# Designing a nanobody against FtsK

The target is the DNA translocase FtsK from Paracoccaceae, possibly a single domain of it.

Target sequence: MTNTWAMWSKEDLQYAAAVGLTVLAQRGSTAFIQRNLGLGYNDAARLVERMEVEGILSKPSAVGKRDVLVGARGGNQ

Starting nanobody, numbered sequentially along the chain: QVQLQESGGGLVQPGGSLRLSCAASGSTFPIIAMGWYRQAPGKQRELVAAILANGRTIYADSVKGRFTISRDNAKNTVYLQMNSLKPEDTAVYYCTALLFGDITLYWGQGTQVTVSS

Backbone model:
């Protein structure tokens, strides 16, 4: 039986990795995602925008900073 | 709901090694990341290492080169190999898992690691 991690499409797996990175590290900048996932800017930006739509990241502030809206430090539980 | 069971903590001398294990069971949603946090007395909990859905790993700067995270996907288990341990690594180490469906971070009970002469 295949494990949970192996059943996803390449695109869904990439998004799941971005979500995991963002939530566990509590950092969601495009640059951080680029570095840690080895992605070009446009690919990382699309993941960040999807996380914003899905409520994982806030909209950017005036200086471009985004908050992570789900927490590793007592955000749930 | 998911249950996380850590093991492998203990007392070790500086320069020594430990291997932590964390098994996940009872998950109703796919696990999309697993990792380890640690918390020393009087400090905030900090990320130590994580392994992501695509297999990539991340590490805190303070442990790079000394710690290695790996996973056994068939068993929903992650391991943290800790080498060249230092007194500053002393902390309770918590396993964590992030589930896809509700984007909820789940925590184990913690296992104590003490690095002392």
């Amino acid at each position: 039986m295949t494990n949970t991690w192996a059943m996803w499409s390449k695109e869904d797996l990439q998004y799941a990795a971005a979500v995991g990175l963002t939530v566990l590290a509590q950092r969601g900048s495009t640059a951080f995602i680029q570095r840690n996932l080895g992605l070009g800017y446009n690919d990382a930006a699309r993941l960040v925008e999807r996380m914003e739509v899905e409520g994982i990241l806030s909209k950017p502030s005036a200086v471009g900073k985004r908050d992570v809206l789900v927490g590793a430090r007592g955000g749930n539980q | 709901q998911v249950q996380l069971q850590e093991s492998g903590g203990g007392l070790v001398q500086p320069g020594g090694s430990l291997r932590l294990s964390c098994a996940a069971s009872g998950s109703t949603f796919p696990i999309i990341a697993m990792g380890w946090y640690r918390q020393a007395p009087g400090k905030q909990r900090e990320l130590v290492a994580a392994i992501l859905a695509n297999g990539r790993t991340i590490y805190a700067d303070s442990v790079k080169g000394r710690f290695t995270i790996s996973r056994d996907n068939a068993k929903n288990t992650v391991y943290l190999q800790m080498n060249s341990l230092k007194p500053e690594d002393t902390a309770v180490y918590y396993c964590t898992a992030l589930l896809f469906g509700d984007i909820t971070l789940y925590w184990g009970q913690g296992t104590q690691v003490t690095v002392s002469s």

All structures and outcomes here are computed predictions, with no laboratory measurement behind them.

## CDR3 and its neighbour CDR1

The first mutant, Y106S, leaves predicted affinity about the same as in the starting design, which remains the reference. Neither tyrosine nor serine at this position in the nanobody's CDR3 keeps a steady contact with FtsK. Nearby, the binder's Leu105 picks up target Val23, but the large aromatic ring appears to contribute little to the interface.

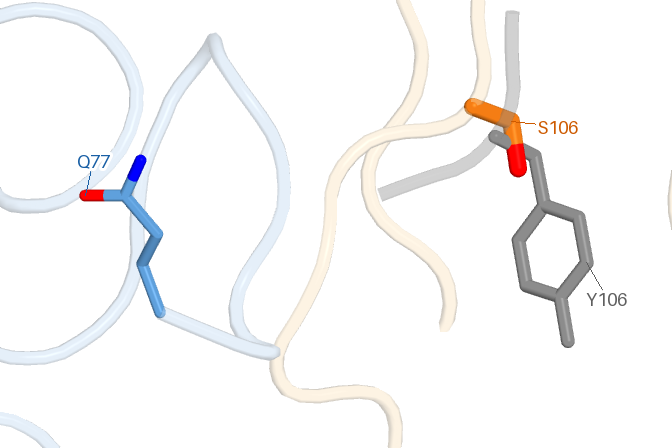
Y106S is shown with target Gln77, with the old side chain in gray, the new one in orange and the target in blue. The close-ups each come from a single predicted structure, whose polar contacts are dashed; the description keeps to bonds found in a majority of the models.

L98V, also in CDR3, brings a predicted gain and becomes the new reference. Leucine lies against Val19 and Val23 of a target helix, whereas valine gives up Val19 and meets Gly20, Val23 and Leu24. The binder's Ile32 and Ala33 now reach Gly20 too, although its Leu52 lets go of that residue, and its Ala50 reaches target Leu24. Glycine has no side chain, so it leaves a shallow spot on the helix, and the shorter valine probably lets the nanobody settle closer there.

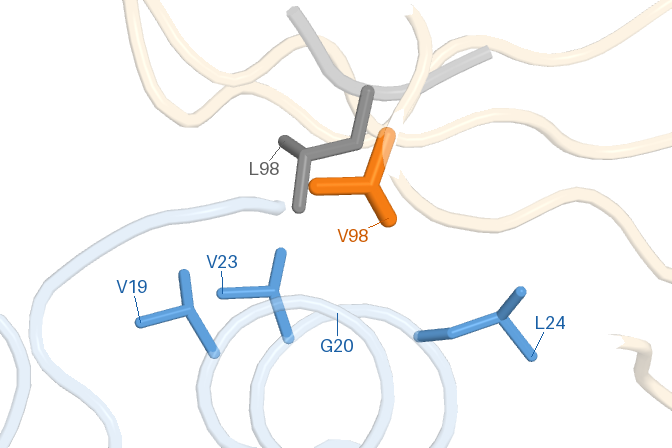
L98V is shown with target Val19, Gly20, Val23 and Leu24.

With A33P in CDR1, computed binding goes down sharply. Proline touches target Gly20 just as alanine does, so the differences lie around it: the binder's Ile32 loses target Val19 and Gly20, and its Leu47 loses target Leu24. Proline restricts the backbone and has no amide hydrogen, which may distort the segment that holds Ile32 against the helix.

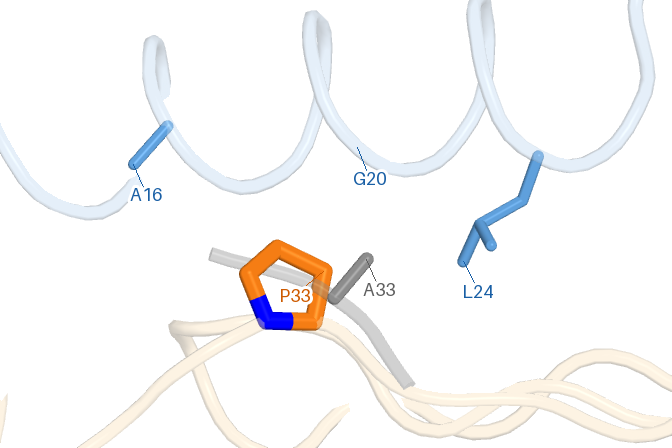
A33P is shown with target Ala16, Gly20 and Leu24.

Back in CDR3, Y106F makes no appreciable difference to the modelled interaction, and the reference still carries only L98V. Phenylalanine, like tyrosine and serine, finds no lasting partner on the target. Removing just the hydroxyl matters as little as removing the ring, as one would expect outside the contact surface.

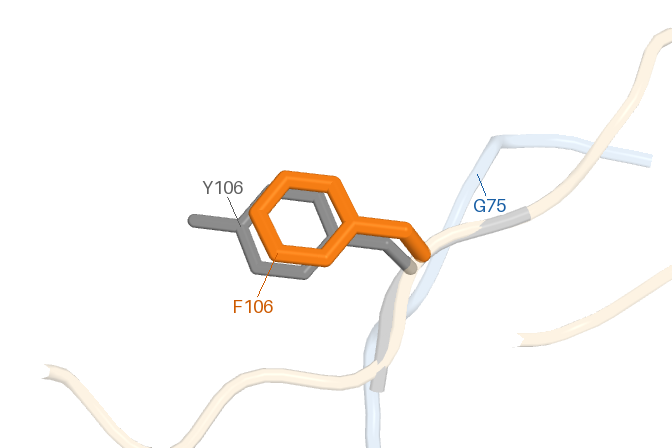
Y106F is shown with target Gly75.

## CDR2 against the target helix

L52W causes a large predicted loss. In the reference, the binder's Leu52 rests on target Ala17 and Leu21, one helical turn apart. With tryptophan there is no reliable model of the complex, so the new contacts cannot be described. A plausible explanation is that the rigid double ring is too big for a space that suits leucine.

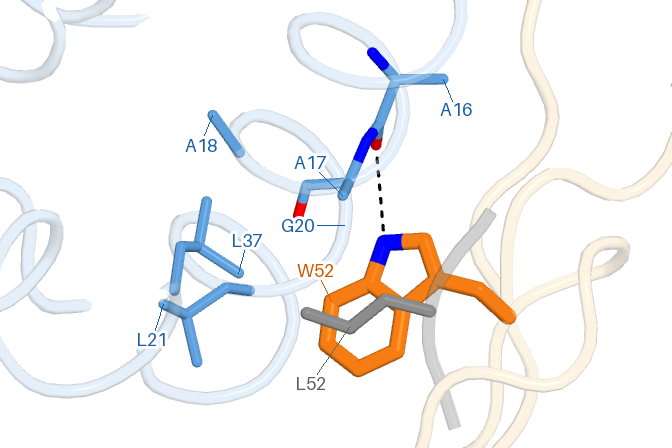
L52W is shown with target Ala16, Ala17, Ala18, Gly20, Leu21 and Leu37.

One position along, A53V increases predicted affinity, and the reference now carries L98V/A53V. Alanine touches target Trp5 and Ala16. Valine keeps both and extends to Leu13 and Ala17, while the binder's Leu47 slips off target Leu24. The added methyl groups seem to fill a nonpolar hollow between Trp5 and the helix that alanine leaves partly empty.

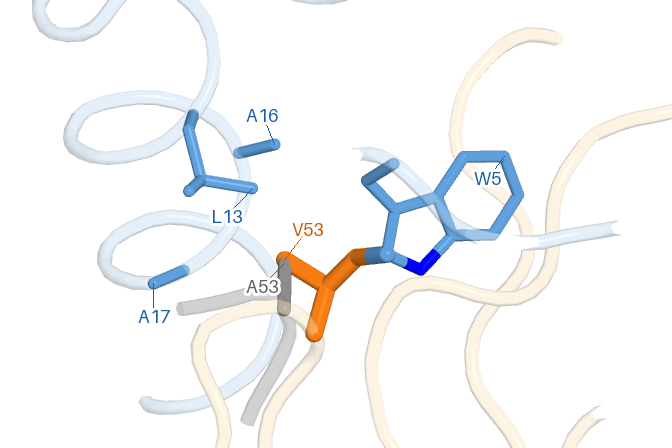
A53V is shown with target Trp5, Leu13, Ala16 and Ala17.

The modelled interaction gets much weaker with L52F. Phenylalanine keeps target Leu21 but trades Ala17 for Gly20, and the binder's Ile58 loses its own hold on Leu21. New contacts appear elsewhere, including a hydrogen bond from binder Asn76 to the backbone of target Met1 and packing of binder Trp107 on target Gly75, without making up the loss. Taken with the tryptophan mutant, this suggests that an aromatic ring at 52 disturbs the way CDR2 sits on the helix.

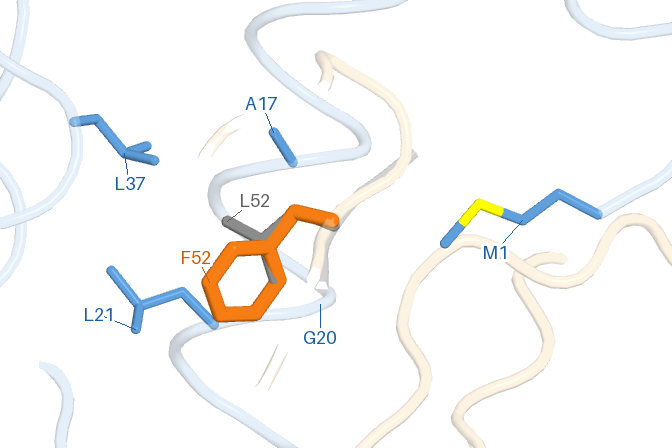
L52F is shown with target Met1, Ala17, Gly20, Leu21 and Leu37.

## Along the edges of CDR3 and CDR2

For L105P in CDR3, computed binding goes down. The reference leucine touches target Leu24 and the loop residue Gly71. Proline keeps Gly71 but contacts Val23 in place of Leu24, which the binder's Thr96 picks up. Farther away, binder Phe100 loses target Ala16. Proline's shorter reach may be responsible, or its constrained backbone may reshape CDR3.

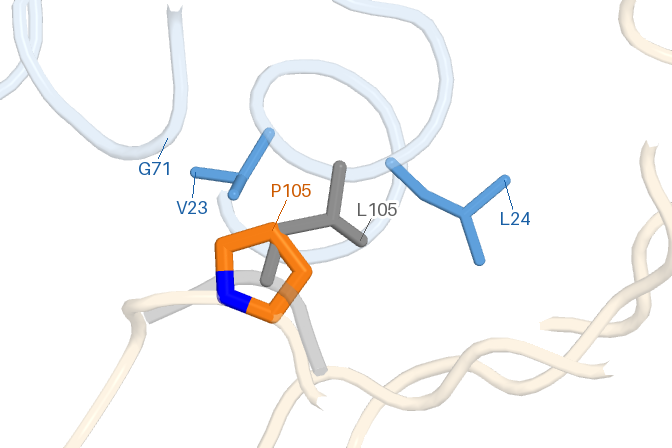
L105P is shown with target Val23, Leu24 and Gly71.

F100Y yields neither a predicted gain nor a loss, so phenylalanine stays. This CDR3 ring lies against target Trp8, Tyr15 and Ala16, and the tyrosine version retains Trp8 and Ala16 while dropping Tyr15. The added hydroxyl makes no hydrogen bond to the target. Either ring appears able to cover this largely nonpolar patch.

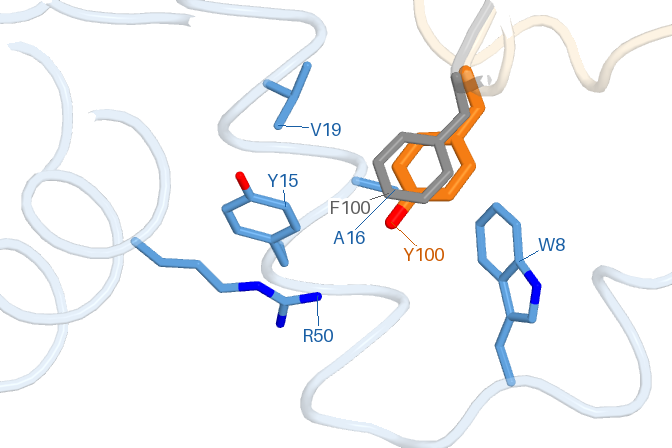
F100Y is shown with target Trp8, Tyr15, Ala16, Val19 and Arg50.

Predicted affinity also holds steady with R56K in CDR2, and the reference is unchanged. The binder's arginine forms a hydrogen bond to the backbone of target Asn36 and leans on Asn36 and Leu37. Lysine keeps only the Leu37 contact, while binder Leu47 regains target Leu24. The hydrogen bond therefore looks dispensable, at least when another long, positively charged side chain takes arginine's place.

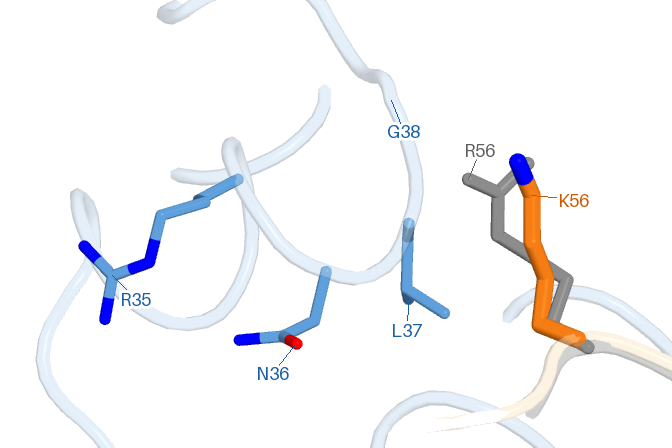
R56K is shown with target Arg35, Asn36, Leu37 and Gly38.

N54Q, in the same loop, makes the modelled interaction weaker. Asparagine sits against target Leu13 and Ala17, whereas glutamine only grazes Ala17 and Leu37. The binder's Leu47 again recovers target Leu24, but this does not compensate. Both side chains end in an amide, so length is the likely problem: one extra methylene seems to carry the group away from the spot where asparagine fits.

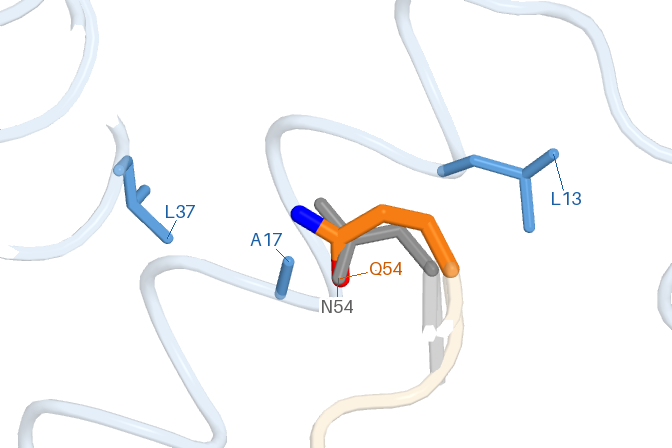
N54Q is shown with target Leu13, Ala17 and Leu37.

## CDR3 between the helix and the Val70 loop

V98F sends computed binding far down. Valine contacts target Gly20, Val23 and Leu24, but phenylalanine keeps only Val23 and lies toward Val19 and Val70. Other contacts go as well: binder Ala50 leaves target Leu24, Phe100 leaves target Trp8, and Ile103 leaves target Val19. The ring is probably too bulky to sit over Gly20 and props the surrounding binder residues away from their partners.

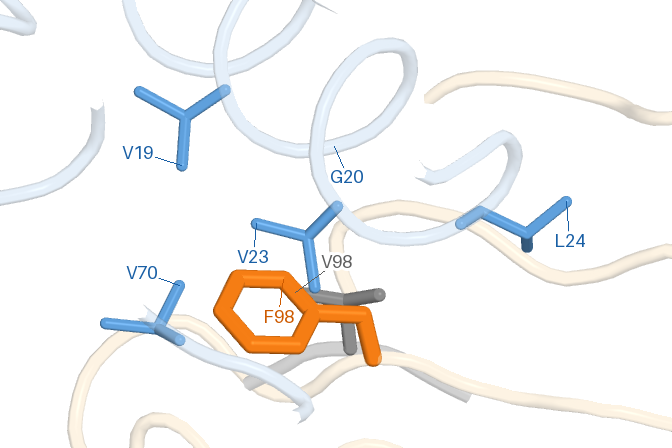
V98F is shown with target Val19, Gly20, Val23, Leu24 and Val70.

With I103L, predicted affinity is essentially unchanged, and the mutation is not kept. Isoleucine at this CDR3 position bridges target Val19 and Val70. Leucine does the same, reaches target Ile56 and adds a backbone-to-backbone hydrogen bond with target Gly71. Meanwhile binder Leu47 gains target Leu24 and binder Val98 loses target Gly20. These shifts may offset one another, and a new hydrogen bond evidently does not guarantee a predicted gain.

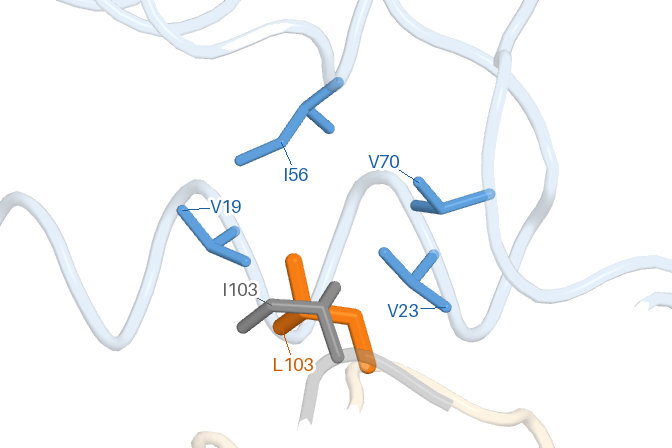
I103L is shown with target Val19, Val23, Ile56 and Val70.

The opposite swap nearby, L105I, leaves the modelled interaction about as strong as in the reference, so leucine stays. Isoleucine preserves the contacts with target Leu24 and Gly71 and adds Val23. Packing around Leu24 is redistributed, with the binder's Ala33, Tyr37 and Ala50 losing it and Leu47 gaining it. Unlike proline, isoleucine still reaches Leu24 and leaves the backbone unconstrained by a ring, and either feature could explain why it is tolerated.

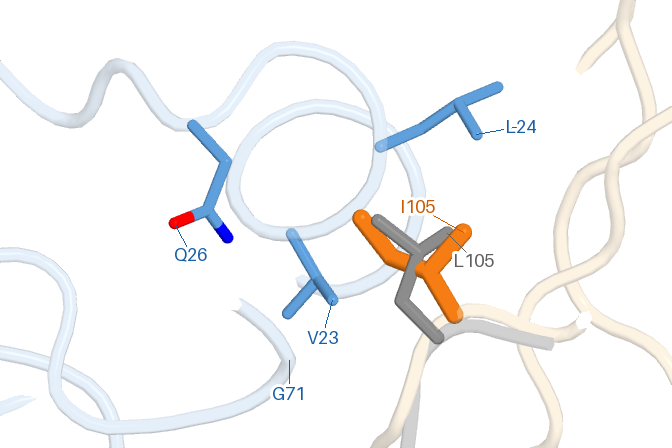
L105I is shown with target Val23, Leu24 and Gly71.

## Around target Leu24 and Val19

G35R, at the end of CDR1, produces a large predicted loss. The binder's glycine only brushes target Leu24, and the arginine mutant gives no dependable bound structure. A faint contact can still mark a sensitive position, because the absence of a side chain may be what leaves room for Leu24. Arginine would bring both bulk and charge into that nonpolar space.

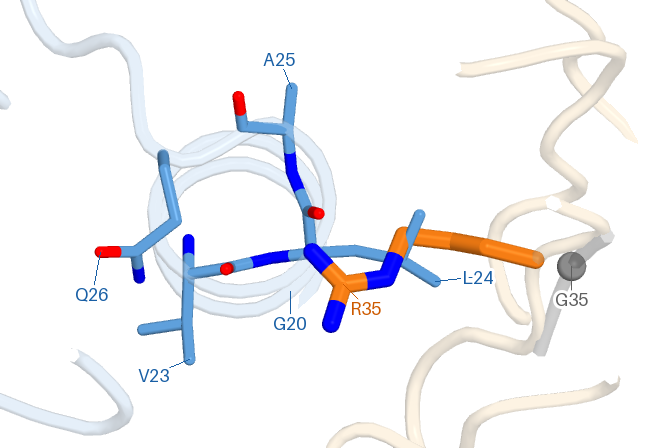
G35R is laid onto the reference pose and shown with target Gly20, Val23, Leu24, Ala25 and Gln26.

Computed binding stays level with I103F, and isoleucine is retained. Phenylalanine keeps the contacts with target Val19 and Val70 and, like leucine, adds target Ile56. Binder Leu47 once more touches target Leu24. Three differently shaped hydrophobic side chains perform alike at 103, which suggests that this part of CDR3 has room to spare.

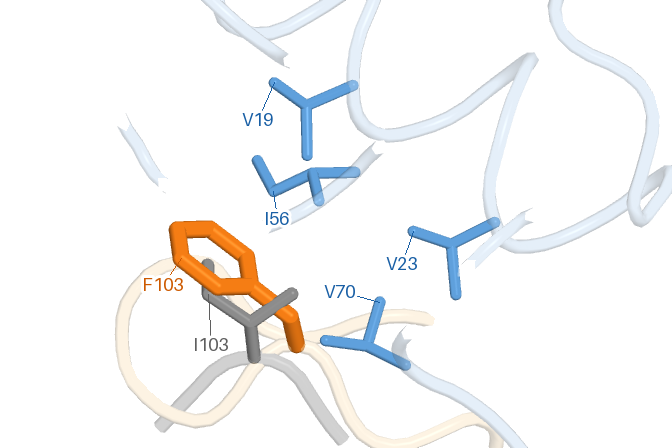
I103F is shown with target Val19, Val23, Ile56 and Val70.

Predicted affinity decreases steeply with G35I. Where glycine makes a glancing contact with target Leu24, isoleucine leaves the complex without a trustworthy pose. Since an uncharged, hydrophobic residue fares badly here too, arginine's charge cannot be the whole explanation. Lack of space is the simpler inference, although an effect on the nanobody's own fold is also possible.

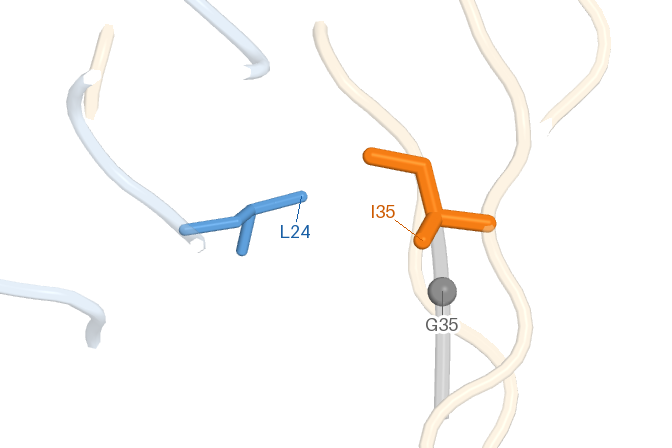
G35I is shown with target Leu24.

V98L, which restores the starting residue while keeping Val53, makes the modelled interaction far weaker. Leucine keeps target Val23 and Leu24 but exchanges Gly20 for Val19. The binder's Ile32 also loses Gly20, and its Ile58 loses target Asn36. Binder Leu52 returns to Gly20 and binder Arg56 forms a hydrogen bond to the backbone of target Leu37, both as in the starting design. Valine is thus preferred with either alanine or valine at 53, probably because its shorter side chain fits over Gly20.

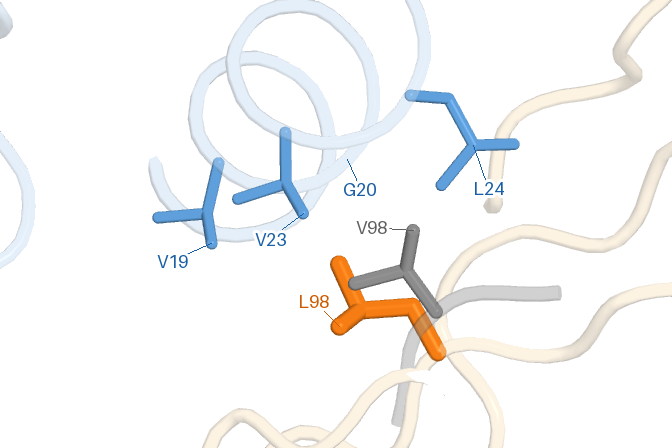
V98L is shown with target Val19, Gly20, Val23 and Leu24.

## The whole interface

The best design overall is L98V/A53V, with a large predicted gain over the starting nanobody and a confidently modelled interface.

Final sequence: QVQLQESGGGLVQPGGSLRLSCAASGSTFPIIAMGWYRQAPGKQRELVAAILVNGRTIYADSVKGRFTISRDNAKNTVYLQMNSLKPEDTAVYYCTAVLFGDITLYWGQGTQVTVSS

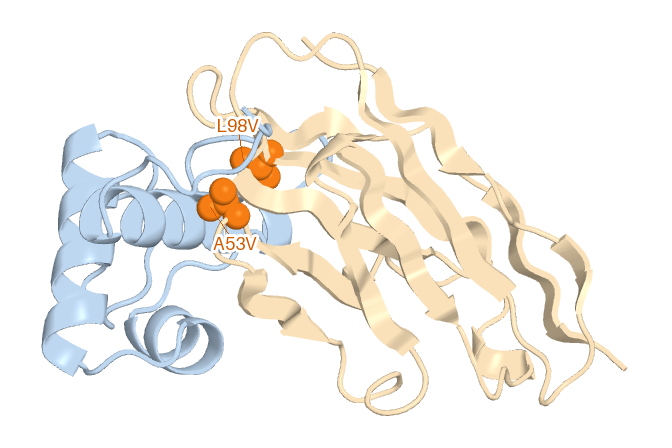
The final complex is shown with the target in pale blue, the binder in pale orange and the side chains of L98V/A53V as orange spheres.

## What FtsK wants from a binder

The predictions favor a close, mostly hydrophobic fit along the target helix from Leu13 to Ala25, supported by target Trp5 and Trp8 on one side and Val70 and Gly71 on the other. At binder position 98 they favor compact valine, which covers target Gly20, Val23 and Leu24, over leucine or phenylalanine. At 53 they favor valine over alanine, apparently to fill the space among target Trp5, Leu13, Ala16 and Ala17. The same residue is a step down in size at one site and a step up at the other.

Around these positions, the models prefer binder Leu52 against target Ala17 and Leu21, the short Asn54 beside target Leu13, Ala33 next to target Gly20, and Gly35 near target Leu24. Binder Ile32 also lies on the helix, and Tyr37 forms a hydrogen bond to the backbone of target Leu24, though neither was mutated.

The edges allow more choice. Computed binding is similar with phenylalanine or tyrosine at binder position 100, isoleucine, leucine or phenylalanine at 103, leucine or isoleucine at 105, and arginine or lysine at 56. Position 106 is indifferent to the changes tried. The predictions argue against aromatic rings at 52 and 98, bulky side chains at 35, the longer glutamine at 54, and proline at 33 or 105.